Editing a minibinder against the Streptococcus arsenical resistance operon repressor

The target is the arsenical resistance operon repressor from Streptococcus.

Target sequence: MLDISSDLVVFKALADSNRLRILDYLKKGKSCACDLSDNLGIPQTALSYHMRILCQAKLVKSEQVGKWKHYQLNDNANEQLQSKIDKYFHSVNKLSSYQCKGV

Starting binder sequence: GSAFEKLFVKALRAQDLDRAEKVAKKYAESEEEDEDIAEEYQEVINYFENNGIPPTKKNLKKVFKEFAEAYKEDPKLAKFFERLLAQ

Predicted structure:
């Protein structure tokens, strides 16, 4: 079943250069907010916003460890994302009757 | 809302992060609670604790302005930070 609004949350979360850089960095494992901010050059205020978006999309999960938030990729994010992409590009049957003629 | 926001900023200006956190927790337990806003109260506390920056009037003005700009595409949260800035 096609759930466009849920899918849109995920696709919008990916449509940002800084959020893609965050996801790439997190491939190394769980990281704290200050480490992400320092290494990516993203101010902590903007990082907080980006992480809210990524967590809402369930691409990232957060944990408060003492006074610091720590972040990591959600274990099933890749599988969920690939499944969502497949829904929009997977052809069940070709439409043999569709024709577009210049005549 | 505005009562919790005034108490929160007052606690921060007194450089009493423990009191500010108590206000944030009381907001989170209140009937006025908005889940997203409750989280942002804690994010403000985290910012000052994590960076070791005193929440002076000057620093609060700078930080709330930075949060409002960073959240500009979320009008509810941007307006929350703007209201804190206006205190």
């Amino acid at each position: 079943m096609l759930d466009i609004s849920s899918d849109l949350v995920v696709f919008k979360a990916l449509a940002d250069s800084n959020r893609l850089r965050i996801l790439d960095y997190l491939k190394k494992g769980k990281s704290c907010a200050c480490d992400l901010s320092d290494n990516l050059g993203i101010p902590q205020t903007a990082l907080s916003y980006h992480m809210r978006i990524l967590c809402q999309a369930k691409l990232v999960k957060s944990e408060q460890v003492g006074k610091w938030k720590h972040y990591q990729l959600n274990d099933n994010a890749n599988e969920q994302l690939q499944s969502k992409i497949d829904k929009y590009f997977h052809s069940v049957n070709k439409l043999s009757s569709y024709q577009c003629k210049g005549v | 809302g505005s009562a919790f926001e005034k108490l929160f900023v007052k606690a921060l200006r007194a450089q009493d992060l423990d009191r500010a956190e108590k206000v944030a927790k009381k907001y989170a337990e209140s009937e006025e609670e908005d889940e997203d806003i409750a989280e942002e109260y804690q994010e403000v506390i985290n910012y000052f604790e994590n960076n070791g920056i005193p929440p002076t009037k000057k620093n609060l003005k700078k930080v709330f302005k930075e949060f409002a700009e960073a959240y500009k595409e979320d009008p509810k949260l941007a307006k929350f930070f703007e209201r804190l800035l206006a205190q």

Nothing here is measured in a lab: every structure is a computer prediction, and each effect is judged from the predicted interface.

1. Q: Binder E40, in helix 3, forms a salt bridge with target R52. What does E40→M do? A: It is predicted to boost binding greatly, and this variant becomes the current lead. M40 only grazes target R52, which gains a salt bridge with binder D74, while binder Y71 settles against target S48. Binder D36 and E39 already pair with that arginine, so removing a neighbouring acid may relieve charge crowding.

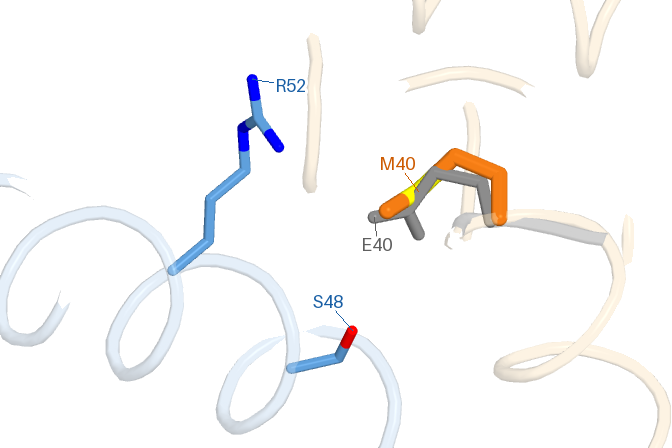
E40→M beside target S48 and R52, with the old side chain gray, the new one orange and target residues blue. Here and below, any dashes link polar atoms that lie close in one sampled model; the discussion ignores those that don't recur across predictions.

2. Q: Binder E49 in helix 3 rests against target K67, and binder L77 in helix 5 against target R52. How do E49→V and L77→H fare together? A: The pair underperforms the current lead in silico and is dropped. Both new side chains keep the old partners, so the contacts do not explain the decline, and neither edit can be singled out.

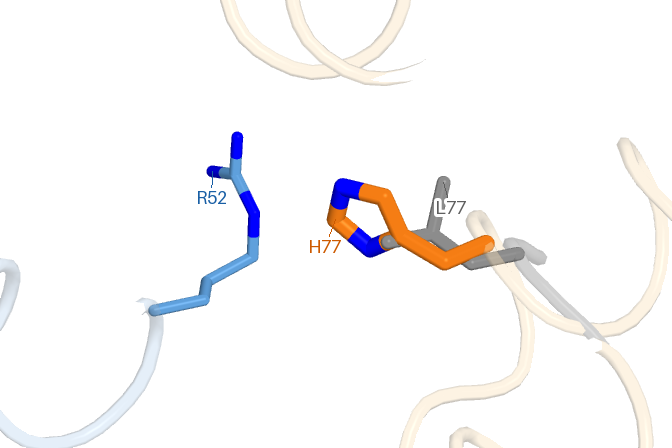
L77→H beside target R52.

3. Q: Binder Q42, in helix 3, just brushes target Q64. What follows from shortening it with Q42→N? A: Predicted binding is about the same, and the current lead stands. N42 has no lasting contact with the target, suggesting that the marginal touch contributes little.

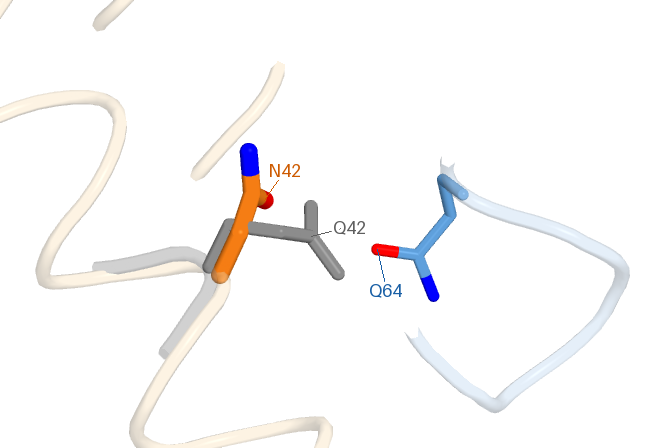
Q42→N beside target Q64.

4. Q: Binder N51, in helix 3, hydrogen-bonds to target Q44. What is the effect of N51→L? A: The variant runs about level with the current lead in silico and is not kept. Leucine's side chain cannot hydrogen-bond and scarcely reaches target Q44, so the original bond appears dispensable.

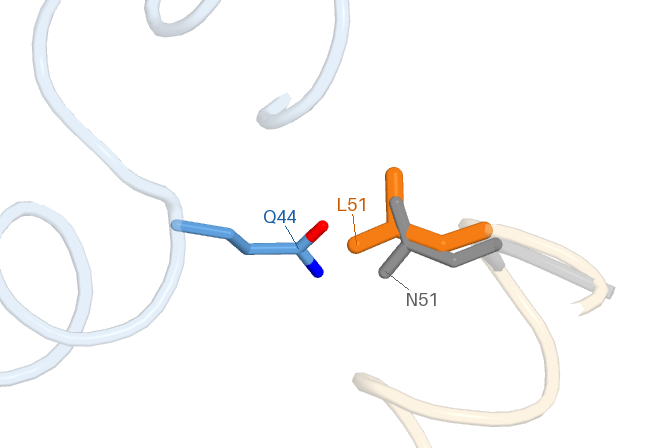
N51→L beside target Q44.

5. Q: Binder N50 in helix 3 lies against target W68, and binder L77 against target R52. What happens with N50→T plus L77→V? A: Together they are predicted to diminish binding, and both are discarded. T50 hydrogen-bonds to target Q44 and touches target K67 and W68, while V77 has no stable target contact. Both variants that replace L77 fall behind, hinting that leucine suits the position, but each carries another edit.

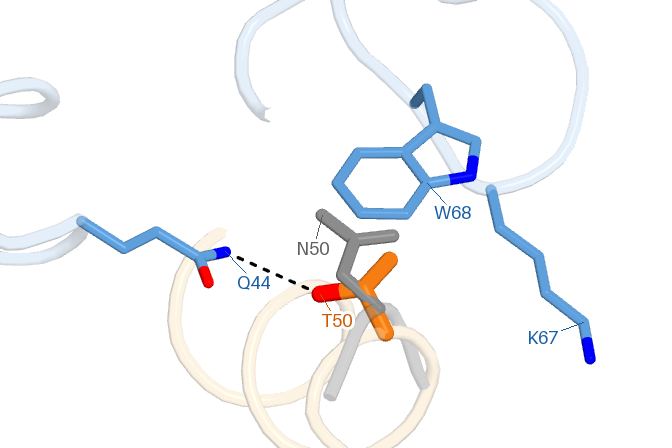
N50→T with target Q44, K67 and W68.

6. Q: In helix 3, binder E43 hydrogen-bonds to target S48 and forms a salt bridge with target K69, while binder E49 touches target K67. What comes of E43→D with E49→A? A: This variant outperforms the current lead in silico, and both edits are carried forward. D43 and A49 keep the same partners. Target K67 gains a salt bridge with binder D18 and contact with binder I45, and binder Q42 meets target Q64, although binder E39 loses its bridge to target R52. Shorter side chains may let helix 3 sit more snugly, but the credit cannot be divided between them.

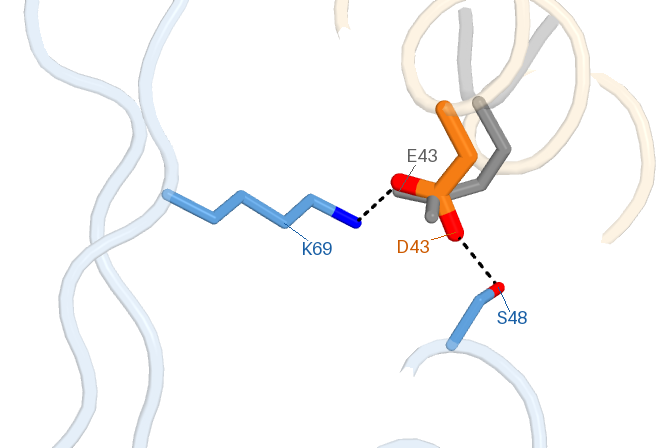
E43→D with target S48 and K69.

7. Q: Binder D43 bonds with target S48 and K69. A turn along helix 3, binder N46 hydrogen-bonds to target Q64 and touches target K67. How does D43→S with N46→D compare? A: It underperforms the current lead by a wide margin in silico and is dropped. S43 hardly reaches target S48, and D46 only skims target K69. Salt bridges also vanish from binder D18 and E21 to target K67, and from binder E39 to target K69. An acid at 46 apparently cannot stand in for one at 43, though either edit could be responsible.

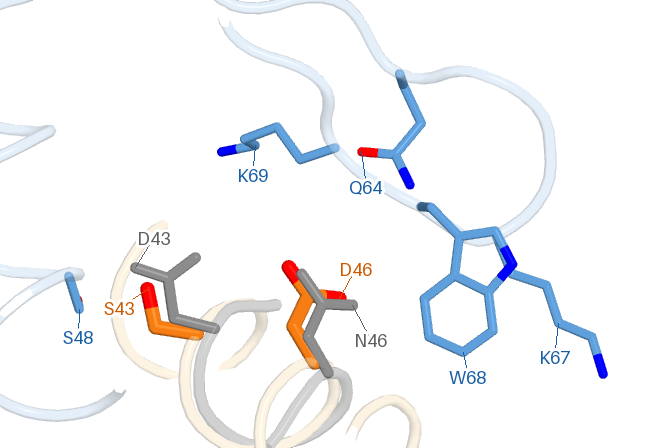
D43→S and N46→D with target S48, Q64, K67, W68 and K69.

8. Q: Binder K22, in helix 2, has no consistent contact with the target. Does the charge reversal K22→E matter? A: Predicted binding hardly moves, and K22 stays. E22 finds no target partner either, which suggests that extra negative charge does little when it has nothing to pair with.

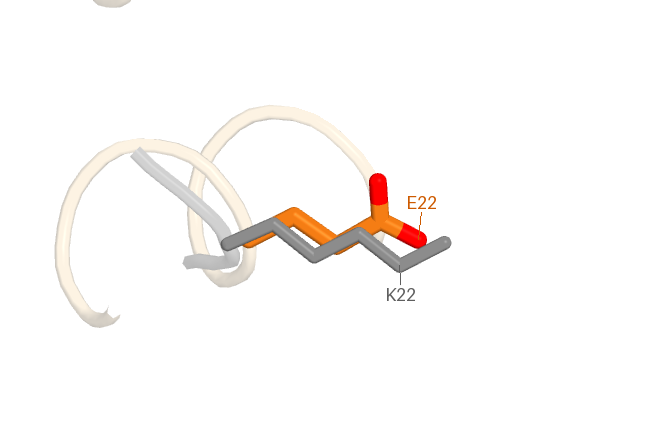
K22→E, with no target residue near enough to draw.

9. Q: In the current lead, binder Q42 now rests against target Q64. What does Q42→N do in this setting? A: The variant roughly matches the current lead in silico and is not adopted. N42 still touches target Q64. Binder N46 shifts its hydrogen bond from target Q64 to Q44 and leaves target K67, which binder L17 now meets. These exchanges may simply balance out.

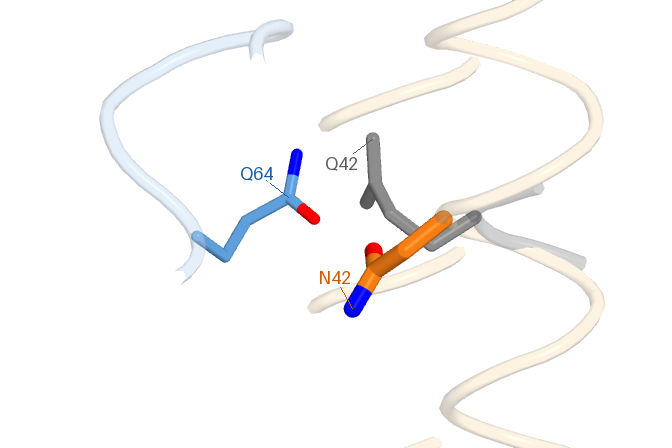
Q42→N beside target Q64.

10. Q: Binder E39, in helix 3, makes a salt bridge with target K69. What results from E39→D? A: Binding is predicted to stay much the same, so E39 remains. The shorter D39 keeps the bridge, implying that either length of acid can reach this flexible lysine.

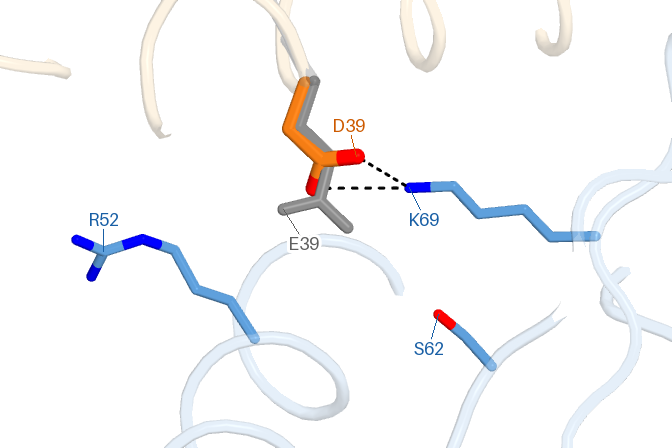
E39→D with target R52, S62 and K69.

11. Q: Binder A49, in helix 3, sits against K67 in a target loop. How does A49→K fare? A: The edit is predicted to diminish binding sharply and is rejected. K49 still touches target K67, but that lysine loses its salt bridges with binder D18 and E21 and its contact with binder I45. A long, positive neighbour probably pushes it away from its acidic partners.

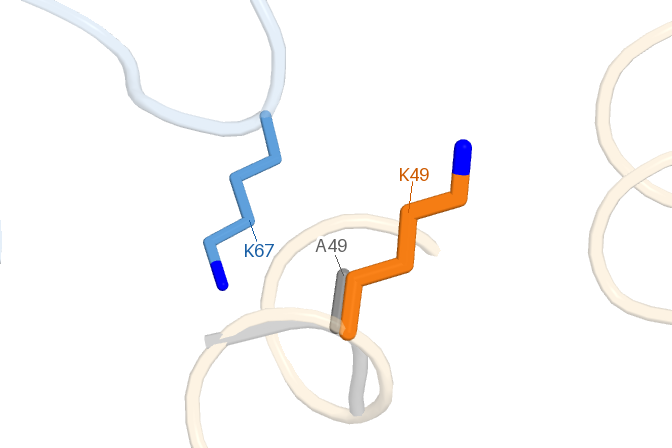
A49→K beside target K67.

12. Q: Binder L7 in helix 1 makes no regular target contact, and binder M40 now just grazes target S48. What is the effect of L7→A with M40→A? A: In silico the variant underperforms, leaving the current lead in place. A7 stays clear of the target, and A40 only brushes target R52. That arginine gains salt bridges with binder E39 and D43 but loses the one with binder D74. Trimming large hydrophobic side chains may loosen the binder's own packing, though the effects of the edits are not separated.

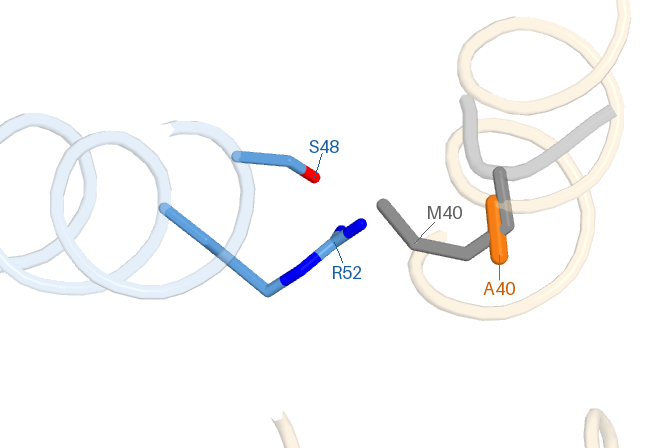
M40→A with target S48 and R52.

13. Q: Binder F67, in helix 4, leans on target T45. What happens with F67→V? A: It underperforms severely in silico, and F67 is retained. The variant cannot be placed reliably on the target, so its contacts are unknown. Valine is smaller and less suited to a helix, and the aromatic ring may both cover target T45 and brace the binder's fold.

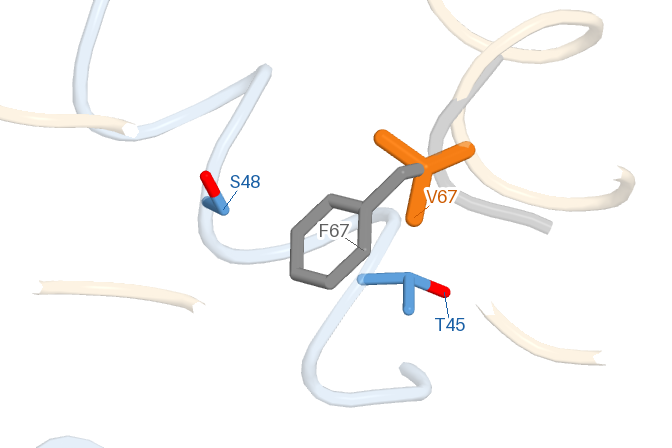
F67→V laid onto the earlier design's pose, with target T45 and S48.

14. Q: Binder D43 hydrogen-bonds to target S48 and pairs with the charge of target K69. What does D43→Y do? A: It is predicted to diminish binding greatly and is set aside. Y43 lies against both residues but makes neither the hydrogen bond nor the salt bridge, and binder D18 and E21 lose their bridges to target K67. Glutamate and aspartate both supply the bonds that serine and tyrosine lack here, so the position seems to need a carboxylate.

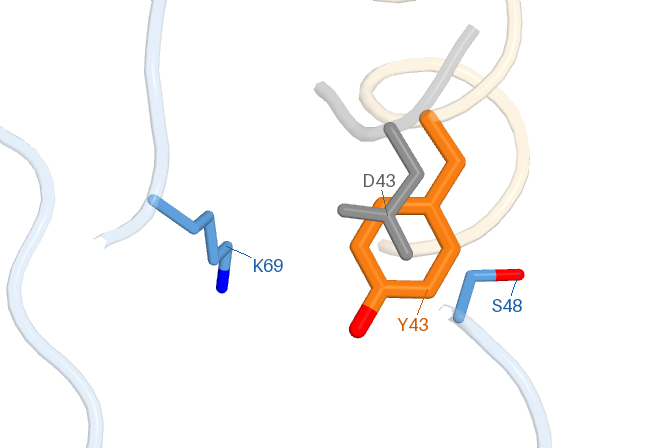
D43→Y with target S48 and K69.

15. Q: Binder E21 in helix 2 forms a salt bridge with target K67. Binder Y71 in helix 4 touches target S48, Y49 and R52, hydrogen-bonding to the S48 side chain and the backbone of S48 and Y49. What comes of E21→Y with Y71→W? A: The combination heavily underperforms the current lead in silico and is dropped. Y21 rests on target G66 with no salt bridge. W71 keeps the packing and the side-chain bond to target S48 but loses the backbone bonds, and binder D74 parts from target R52. The missing charge at 21, the missing hydroxyl at 71, or both could account for the result.

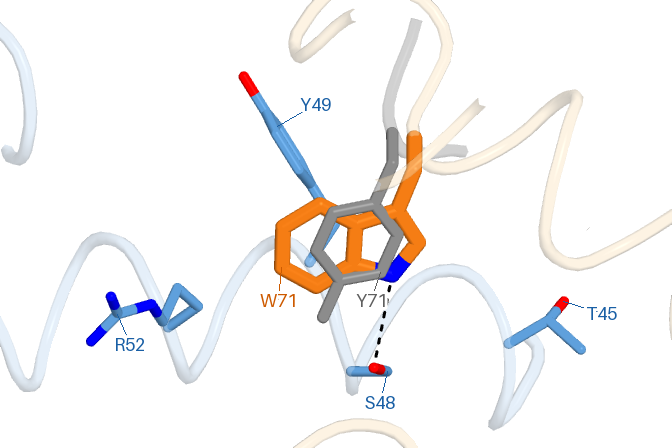
Y71→W with target T45, S48, Y49 and R52.

16. Q: Binder D36, in helix 3, lies against target R52 and forms a salt bridge with it. How does D36→R compare? A: This reversal is predicted to diminish binding, so D36 stays. R36 still touches target R52 but now puts positive charge beside it, and binder D18 loses its bridge to target K67. Exchanging attraction for repulsion is the likely cost.

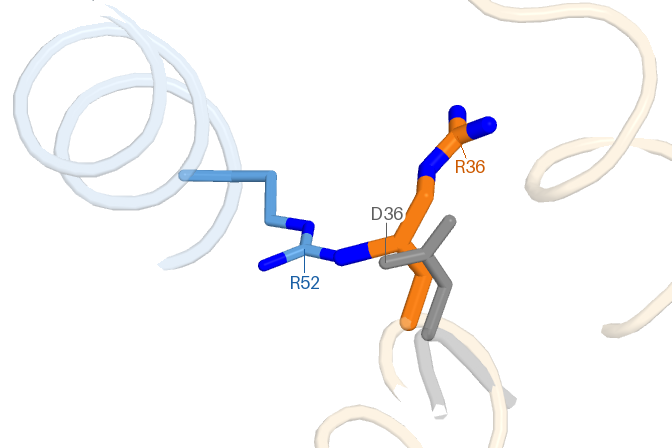
D36→R beside target R52.

17. Q: Binder E21 reaches from helix 2 to form its salt bridge with target K67. What follows from E21→R alone? A: The variant underperforms by a large margin in silico and is discarded. R21 finds no stable target partner, and target K67 also loses its contacts with binder D18, I45 and N46. As with A49→K, a positive charge near this lysine seems to unsettle the whole group around it.

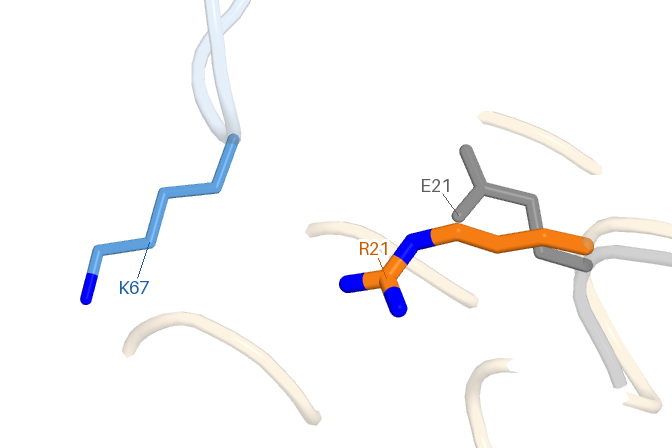
E21→R beside target K67.

18. Q: Binder D74, in the loop between helices 4 and 5, makes a salt bridge with target R52. What is the effect of D74→N? A: The edit is predicted to diminish binding and is not kept. N74 makes only glancing contact with target R52, binder Y71 slips off that arginine, and binder D18 loses its bridge to target K67. Asparagine is nearly the same size as aspartate, which points to the charge as the useful feature.

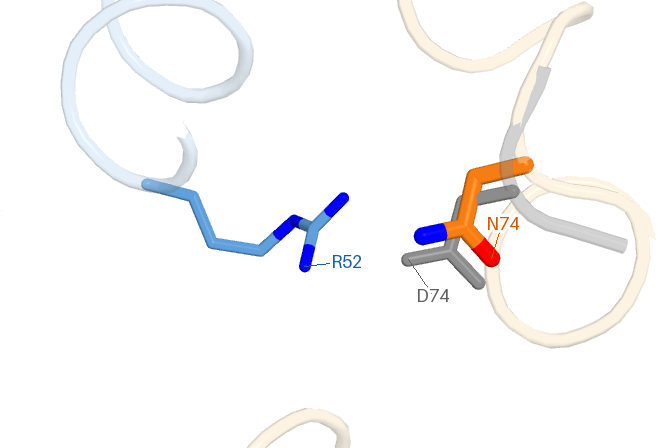
D74→N beside target R52.

19. Q: Binder N51, in helix 3, still hydrogen-bonds to target Q44. What happens with N51→R? A: The variant outperforms the current lead in silico and replaces it. R51 keeps the bond to target Q44 and adds a hydrogen bond to target S37 and a salt bridge with target D38. Binder N50 also gains a hydrogen bond to target Q44. Since leucine here makes little difference, the gain probably comes from the new partners that arginine's length and charge bring within reach.

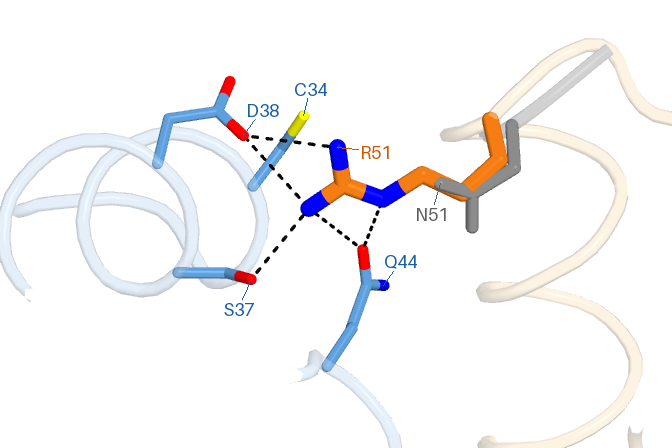
N51→R with target C34, S37, D38 and Q44.

The best design overall is variant 19, which carries E40→M, E43→D, E49→A and N51→R. It greatly outperforms the starting design in silico, and its interface is predicted with confidence.

Final binder sequence: GSAFEKLFVKALRAQDLDRAEKVAKKYAESEEEDEDIAEMYQDVINYFANRGIPPTKKNLKKVFKEFAEAYKEDPKLAKFFERLLAQ

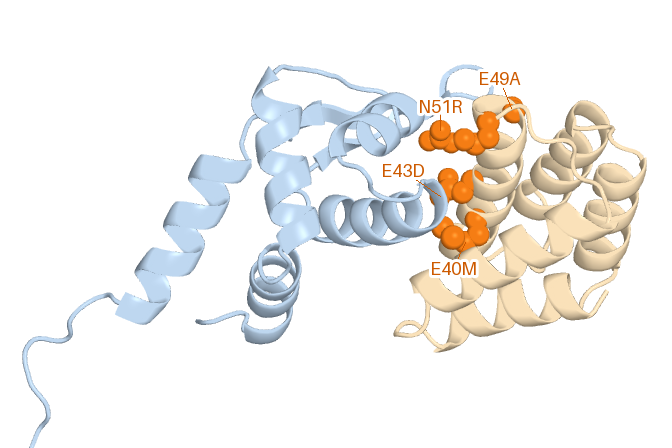
The final complex, with the target pale blue, the binder pale orange and the side chains that differ from the start as orange spheres.

The predictions favor a binder that meets the target's basic residues with well-placed acids: binder D18 and E21 for target K67, binder E39 and D43 for target K69, and binder D36 and D74 for target R52. Either acid serves at binder position 39, while aspartate at 43, which also hydrogen-bonds to target S48, is favored together with alanine at 49. Charge preferences are local. Binder position 40 does much better with methionine than glutamate, and position 51 with an arginine that reaches target S37 and D38 does better than with asparagine.

The predictions also favor keeping the aromatic ring of binder F67 against target T45. Binder Y71 at target S48 and Y49, binder L77 at target R52 and binder N46 at target Q64 look worth preserving too, although that evidence comes from paired edits. Binder positions 22 and 42 are indifferent to the edits tried. The changes to avoid in the binder are positive charge at 21, 36 or 49, loss of the acid at 43 or 74, and shrinking F67 to valine.